# A minibinder on the acidic face of acyl carrier protein

Our starting design is a helical minibinder of 87 residues that rests its first, fourth and fifth helices against the target, acyl carrier protein. Every structure and outcome here comes from a structure prediction model, and real binding may differ.

The target sequence: MSTIEERVKKIVVEQLGVKEEEVTTSASFVDDLGADSLDTVELVMALEEEFECEIPDEEAEKITSVQQAIDYVKAHVKS

The starting design: SANMRAARRALYEIAPNFDADLVREVFRENLSPRNARLYLRELDRNEPRSLEDLYAVFKKILKEFGSPEAPRIYLRVLRAFRDKRRQ

A model of the two together, with the target as the first chain:
């Protein structure tokens, strides 16, 4: 039932402690959702655990918005 | 951001027993000798005993010393704890 987008948004809500309505696909973790760079590390870790994927360091550095997280997961989720 | 503590509780399940030696190993393996000295010194000075304590050490390294490596190294540490737990 849950789409990848819905699952990513839920993780963002839980990890950053923000309201669901604030988590738009264009939202920047740092600029819009109040995260610092270490909080985004914890977010990447949560994504890896939820989707059972490994996000290389270079790709993790590029994931700065909700849309980028969704795009990465969609490109790397099996089946 | 006031509720960031609740989010970090999920990460605490990854490393229920804090392992400072594993942190030191990650520092030595992933940093130049010069940068590793900074990270090891701050680890020793602050004596973190939990992931929450460790986060504070990394924030200090990032904010006070301006080390751009801090987010990458923090990720490597968290992954090392996760990998150890899975063994």
């Amino acid at each position: 039932m849950s789409t990848i987008e819905e699952r990513v948004k839920k993780i963002v809500v839980e990890q950053l402690g923000v309201k669901e309505e604030e988590v738009t696909t264009s939202a920047s973790f740092v600029d819009d959702l109040g995260a610092d760079s270490l909080d985004t590390v914890e977010l990447v870790m949560a994504l890896e655990e939820e989707f059972e994927c490994e996000i290389p360091d270079e790709e993790a550095e590029k994931i700065t918005s909700v849309q980028q997280a969704i795009d990465y997961v969609k490109a790397h989720v099996k089946s | 951001s006031a509720n960031m503590r609740a989010a970090r509780r999920a990460l605490y399940e990854i490393a229920p027993n804090f392992d400072a030696d594993l942190v030191r190993e990650v520092f030595r393996e992933n940093l130049s000798p010069r940068n590793a000295r900074l990270y090891l010194r701050e680890l020793d000075r602050n004596e973190p005993r939990s992931l929450e304590d460790l986060y504070a050490v990394f924030k200090k390294i990032l904010k006070e010393f301006g080390s751009p490596e801090a987010p990458r190294i923090y990720l490597r540490v968290l992954r090392a704890f996760r990998d150890k737990r899975r063994q």

The target offers a hydrophobic strip of Leu38, Val41 and Met45, bordered by the acidic Asp36, Asp39, Glu42, Glu48 and Asp57. The binder's fourth helix covers target Leu38, its fifth runs along the strip, and its first reaches target Gln15 and Leu16.

Each variant makes substitutions in the best binder so far, which we call the incumbent, and is compared with it.

## Tyrosine 55 to phenylalanine and tyrosine 74 to isoleucine

With these substitutions, computed binding goes down sharply. In the incumbent, Tyr55 on helix 4 and Tyr74 on helix 5 both lie against target Leu38, hydrogen bonding to target Asp39 and Glu42 respectively. Neither replacement has a hydroxyl, which may matter, but the variant cannot be placed reliably enough to read its contacts.

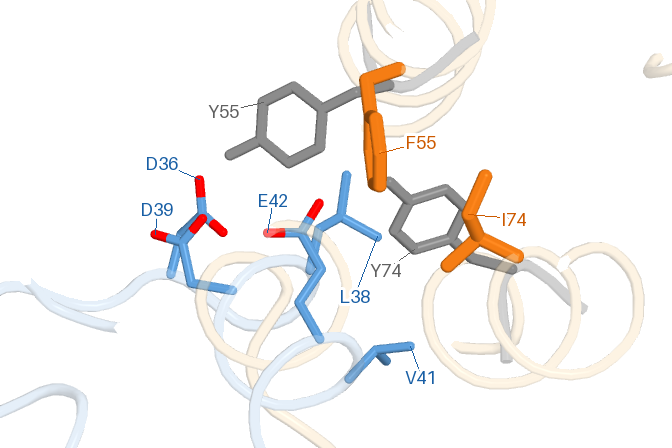
Tyrosine 55 to phenylalanine and tyrosine 74 to isoleucine, laid onto the earlier pose, with old side chains gray, new ones orange and target residues, including Leu38, Asp39 and Glu42, blue. In every panel, a dashed line is a polar contact in that particular model; only those that persist from model to model count as bonds in the text.

## Tyrosine 55 to valine and lysine 59 to phenylalanine

This helix 4 pair gives a poorer predicted binder. Valine hardly reaches target Leu38 and Glu42 and cannot hydrogen bond to Asp39. Phenylalanine keeps the lysine's contact with target Leu38 but gives up its salt bridge to Asp36. Binder Ala7, Leu11 and Phe58 also lose their packing, and either substitution could be responsible.

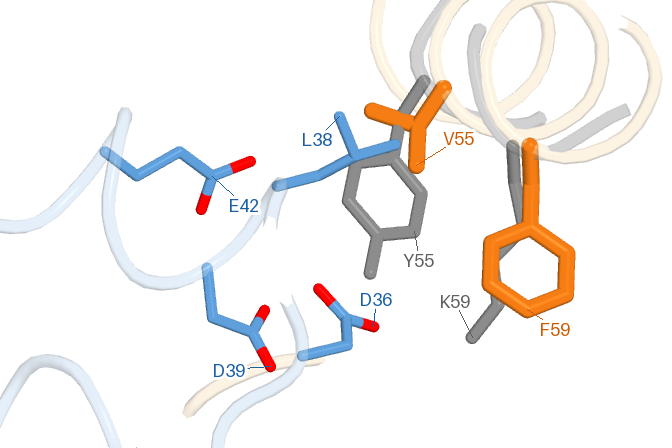
Tyrosine 55 to valine and lysine 59 to phenylalanine, near target Asp36, Leu38, Asp39 and Glu42.

## Tyrosine 74 to phenylalanine

Removing just the hydroxyl of Tyr74 is expected to hurt. The ring still sits on target Leu38 and Val41, but no longer touches or hydrogen bonds to Glu42. We can infer that tyrosine suits this boundary because it serves both the hydrophobic strip and the acid beside it.

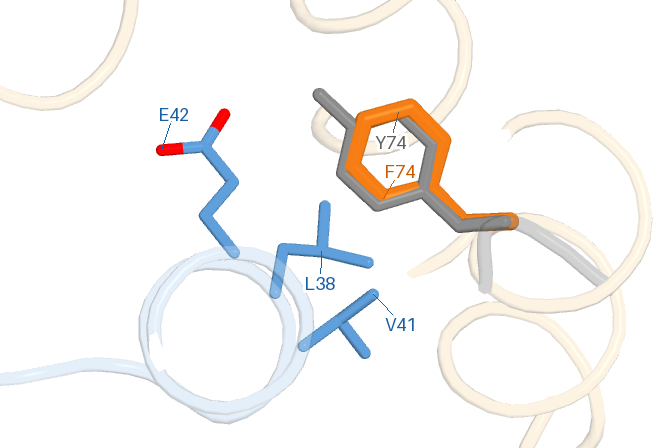
Tyrosine 74 to phenylalanine, beside target Leu38, Val41 and Glu42.

## Proline 71 to tyrosine

Tyrosine at position 71 is predicted to be severely damaging. The proline, early in helix 5, nestles against target Ser37 and Leu38, whereas the variant has no dependable docking arrangement. A large ring may not fit there, or proline may help shape the start of the helix.

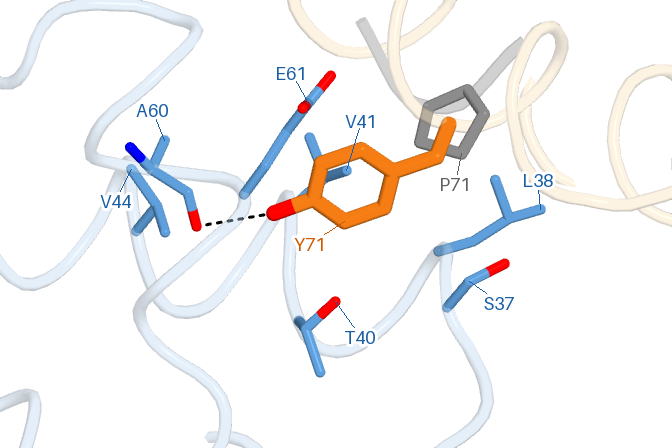
Proline 71 to tyrosine, among target residues including Ser37, Leu38 and Val41.

## Alanine 7 to methionine and tyrosine 74 to methionine

The variant with both methionines is a far poorer predicted binder. The incumbent's Ala7, on helix 1, touches target Gln15, while its Tyr74 spans target Leu38, Val41 and Glu42. The new complex is too uncertain to show what either methionine does, and this pair cannot separate their effects.

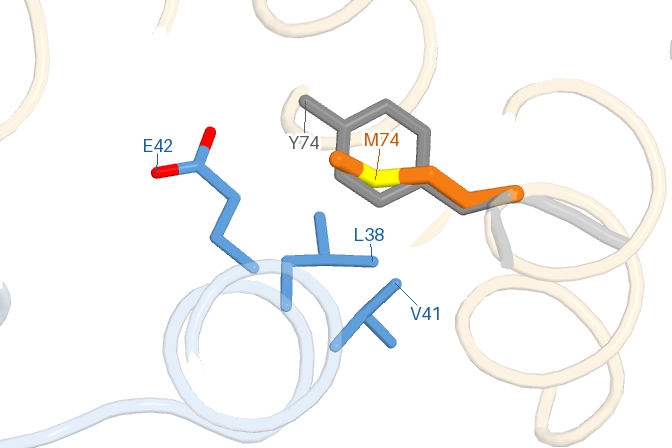
Tyrosine 74 to methionine, with target Leu38, Val41 and Glu42.

## Lysine 59 to leucine

Computed binding goes down with leucine at position 59. Contact with target Leu38 survives, but the salt bridge to Asp36 disappears, and binder Ala7 and Leu11 lose their packing too. Lysine appears to do double duty, offering a hydrocarbon stem to the strip and a positive tip to the acid.

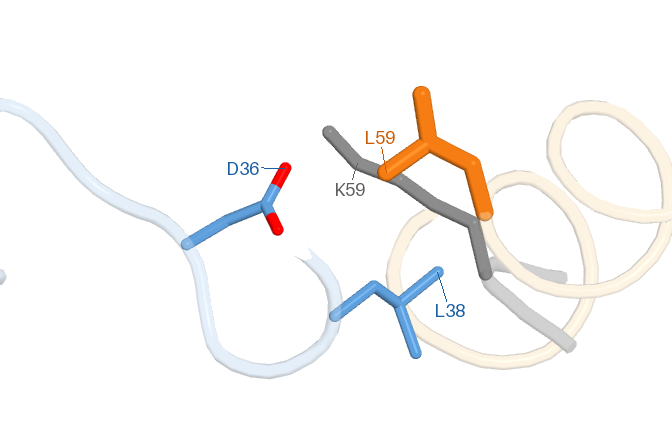
Lysine 59 to leucine, next to target Asp36 and Leu38.

## Arginine 8 to lysine

This helix 1 substitution is predicted to be tolerated, with essentially no change. Lysine preserves the salt bridge to target Glu42, and also touches Gln15 and hydrogen bonds to its backbone. Binder Arg5 gains a salt bridge to target Asp39, while binder Ala7 leaves target Gln15. Keeping the charge seems sufficient here, but without a gain the incumbent stays.

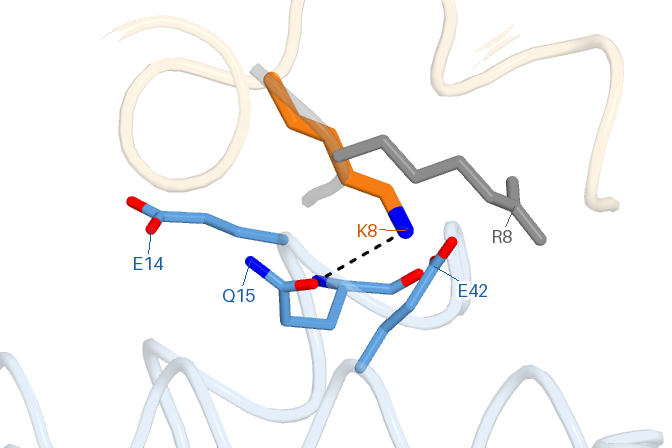
Arginine 8 to lysine, with the old binder laid onto the new pose, near target Glu14, Gln15 and Glu42.

## Arginine 82 to leucine

Leucine here, late in helix 5, is expected to hurt badly. It lies against target Met45 as arginine does, but cannot form the salt bridge to Glu48. A new contact between binder Leu75 and target Asp57 does not compensate, suggesting that position 82 needs charge as well as packing.

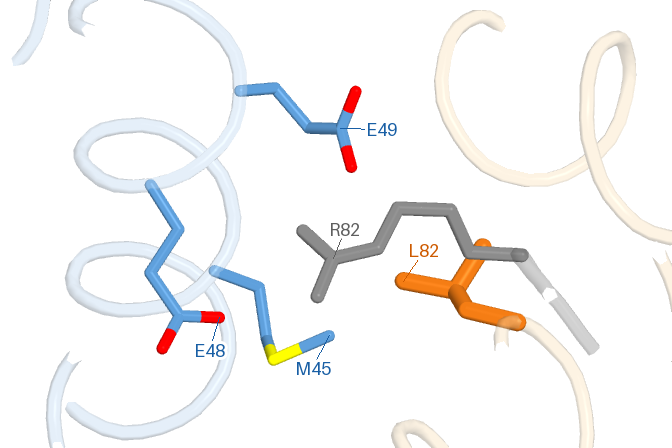
Arginine 82 to leucine, beside target Met45, Glu48 and Glu49.

## Methionine 4 to tryptophan and tyrosine 55 to methionine

Together these send computed binding steeply down. The incumbent's Met4 touches target Leu16, and its Tyr55 engages target Leu38, Asp39 and Glu42, yet neither replacement holds a lasting contact. The binder shifts, forming new salt bridges to target Asp36, Asp39 and Glu61 while its own Ala7, Leu11 and Phe58 disengage. Extra charge pairs apparently cannot replace the original fit.

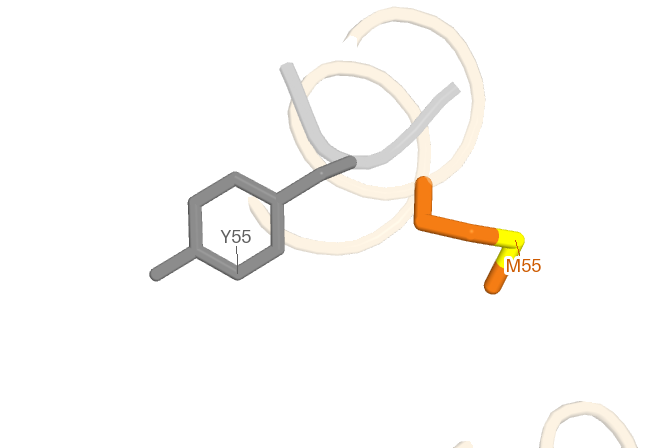
Tyrosine 55 to methionine, with the old binder laid onto the new pose and no target residue near enough to draw.

## Leucine 78 to tyrosine

Tyrosine at this helix 5 position makes a much poorer predicted binder. It retains the leucine's contact with target Met45 and even adds a hydrogen bond to Glu49, but binder Ala7 and Leu11 come away from target Gln15 and Glu42. Perhaps the larger ring disturbs how the helices sit; the local contacts do not explain the drop.

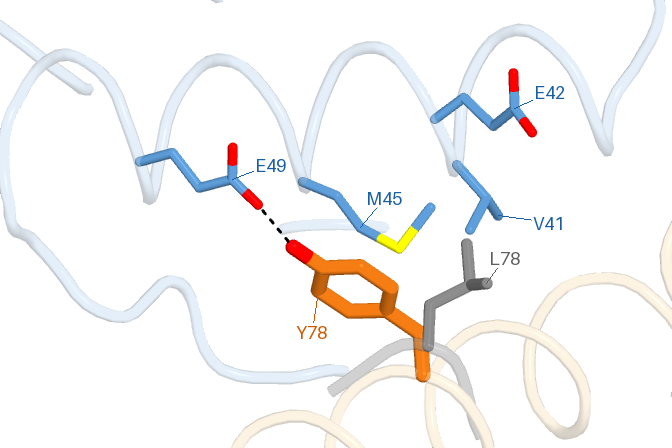
Leucine 78 to tyrosine, with target Val41, Glu42, Met45 and Glu49.

## Tyrosine 74 to methionine

On its own, methionine 74 is predicted to be highly damaging. It still reaches target Leu38, Val41 and Glu42, but lacks the hydrogen bond to Glu42. Since phenylalanine costs less, both the rigid ring and the hydroxyl probably contribute. This substitution could also account for the earlier result with paired methionines.

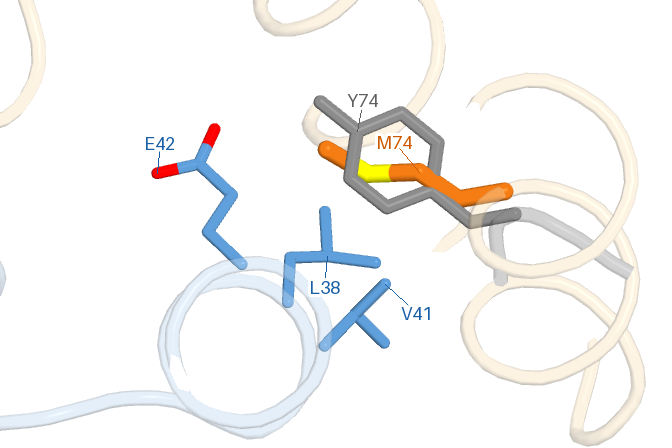
Tyrosine 74 to methionine, against target Leu38, Val41 and Glu42.

## Methionine 4 to alanine and isoleucine 14 to lysine

With this pair, computed binding goes up. On helix 1, packing against target Leu16 gives way to an alanine that only grazes Gly17. In the following loop, isoleucine's contact with target Met45 is lost, and lysine finds no consistent partner. Binder Ala7 and Leu11 lose their packing, and Tyr55 its hydrogen bond to target Asp39.

So where is the gain? Binder Arg5 now hydrogen bonds to the backbone of target Leu16 and Gly34 and rests against Asp39. Alanine may make room for this, and lysine may favor the acidic surface from a distance, but we cannot credit either alone. Both are carried forward in the new incumbent.

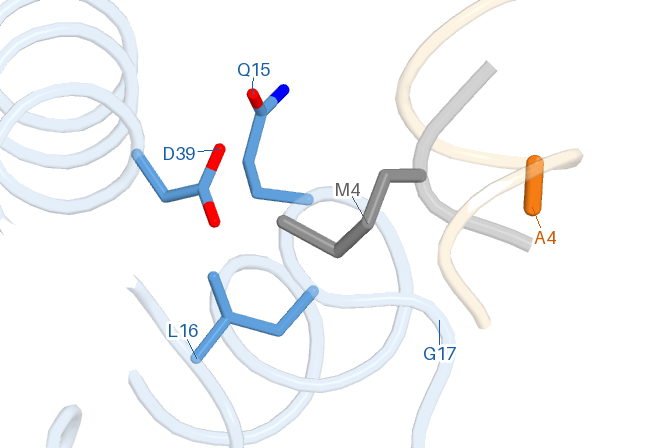
Methionine 4 to alanine, near target Gln15, Leu16, Gly17 and Asp39.

## Arginine 82 to tyrosine

Tyrosine at position 82 is expected to hurt greatly. The incumbent's arginine now pairs with target Glu48 and Glu49, whereas tyrosine merely touches Met45 and Glu49. Binder Leu11 gains contacts, but Arg5 and Arg8 lose hydrogen bonds to the target backbone. As with leucine here, the missing charge is the likely cause.

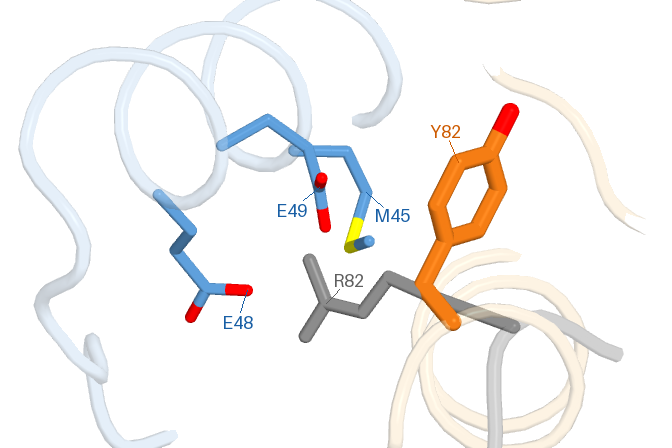
Arginine 82 to tyrosine, beside target Met45, Glu48 and Glu49.

## Arginine 72 to lysine and arginine 79 to aspartate

These helix 5 substitutions yield a far poorer predicted binder, with no trustworthy placement on the target. The incumbent's Arg72 only brushes target Asp57, but its Arg79 pairs with target Glu48 and Asp57, touches Met45 and hydrogen bonds to the Ile55 backbone. Putting aspartate among those acids is the likelier culprit, although it is not tested alone.

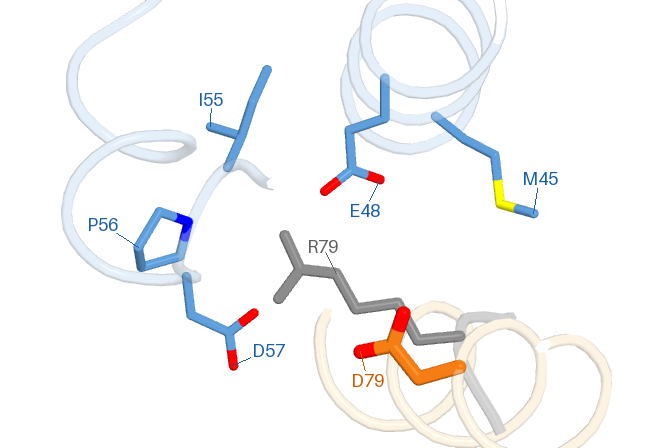
Arginine 79 to aspartate, with target residues including Met45, Glu48, Ile55 and Asp57.

## Arginine 8 to lysine and phenylalanine 58 to tyrosine

Computed binding falls a long way with this combination. The incumbent's Arg8 hydrogen bonds to the backbone of target Glu14 and Gln15; lysine turns instead to Asp39 and Glu42, and binder Arg5 loses its hold on the target backbone. On helix 4, tyrosine touches target Leu38 just as phenylalanine does. Its hydroxyl may be poorly accommodated, or the previously tolerated lysine may cost more now that helix 1 makes different contacts.

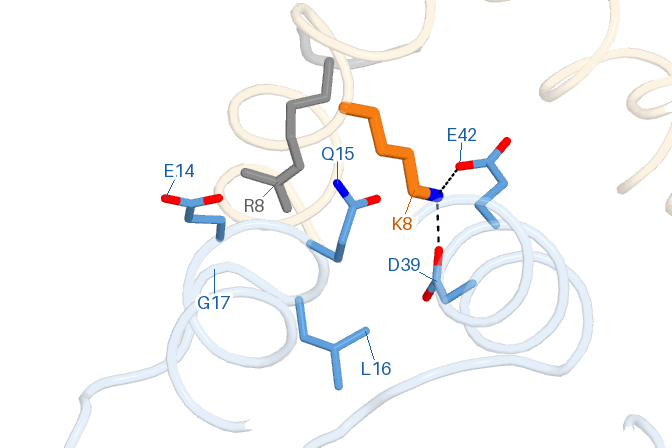
Arginine 8 to lysine, among target residues including Glu14, Gln15, Asp39 and Glu42.

## Leucine 75 to arginine

Arginine at this helix 5 position is predicted to be advantageous. The leucine touches target Val41 and Met45. Arginine keeps the Val41 contact, forms salt bridges to target Glu48 and Asp57, and hydrogen bonds to the Ile55 backbone. Its long stem seems to cover the edge of the strip while delivering charge to the acids beyond. Binder Ser1 also gains a backbone hydrogen bond with target Leu16, and this variant becomes the incumbent.

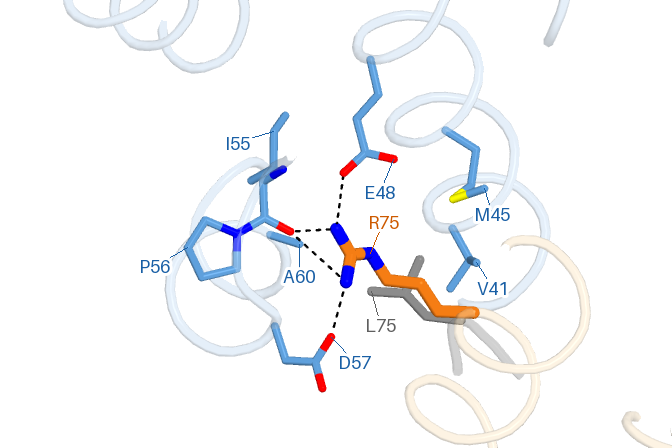
Leucine 75 to arginine, with target residues including Val41, Glu48, Ile55 and Asp57.

## Alanine 7 to glycine and lysine 59 to glutamate

This pair is expected to hurt. Binder position 7 has no stable target contact before or after, while glutamate 59 gives up the contact with target Leu38 and faces Asp36 with a like charge. New interactions form with target Asp36 and Asp39, but binder Ser1 and Arg5 lose hydrogen bonds to the target backbone. Repulsion is plausible, though glycine could also loosen helix 1.

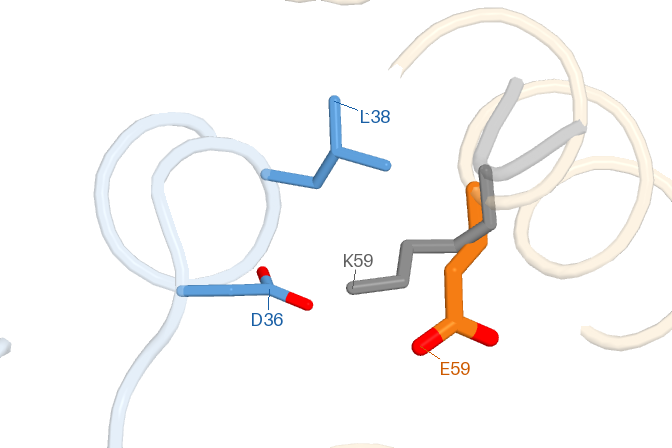
Lysine 59 to glutamate, near target Asp36 and Leu38.

## Lysine 59 to glutamate

Glutamate 59 alone also lowers computed binding, so the glycine is not needed for a loss. Again a negative charge replaces the salt bridge to target Asp36. Binder Lys63 pairs with that acid instead, but Ser1 and Arg5 release the backbone of target Leu16. Together with the leucine variant, this argues for a positive charge at position 59.

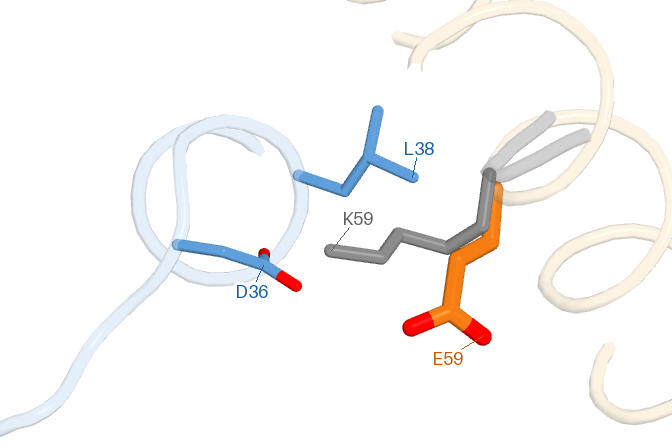
Lysine 59 to glutamate, beside target Asp36 and Leu38.

## What this target wants from a binder

The best design carries methionine 4 to alanine, isoleucine 14 to lysine and leucine 75 to arginine. It is a far better predicted binder than the start, with a confidently modelled interface.

Its sequence: SANARAARRALYEKAPNFDADLVREVFRENLSPRNARLYLRELDRNEPRSLEDLYAVFKKILKEFGSPEAPRIYRRVLRAFRDKRRQ

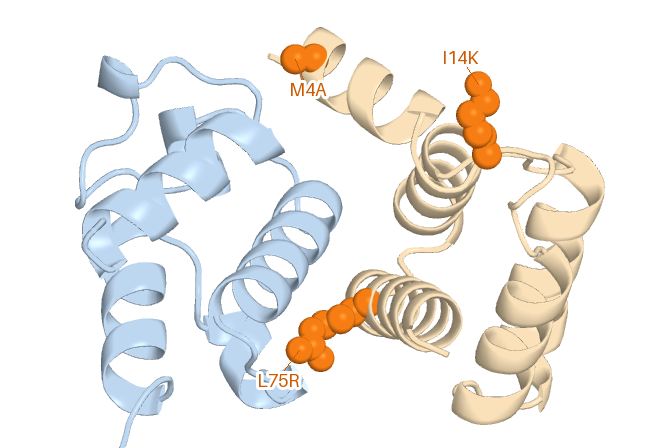
The final complex, with the target pale blue, the binder pale orange and side chains that differ from the start as orange spheres.

The predictions favor a snug cover over target Leu38, Val41 and Met45, supplied by binder Tyr55, Phe58, Leu62, Tyr74 and Leu78. The evidence is clearest at position 74, where an aromatic ring with a hydroxyl for target Glu42 is preferred.

Around that cover, they favor long, positive side chains: binder Lys59 for target Asp36, and arginines 75, 76, 79 and 82 for the region around target Glu48 and Asp57. On helix 1, arginines 5, 8 and 9 engage target Asp39, Glu42 and nearby backbone, in a design where Ala4 and Lys14 are supported only as a pair.

They disfavor neutral or acidic replacements at binder position 59, neutral ones at 82, bulky rings at 71 and 78, and giving up Tyr74. Every variant replacing Tyr55 also fares worse, though always alongside another substitution. Above all, the predictions favor side chains that pack against the hydrophobic strip and also reach its acidic border.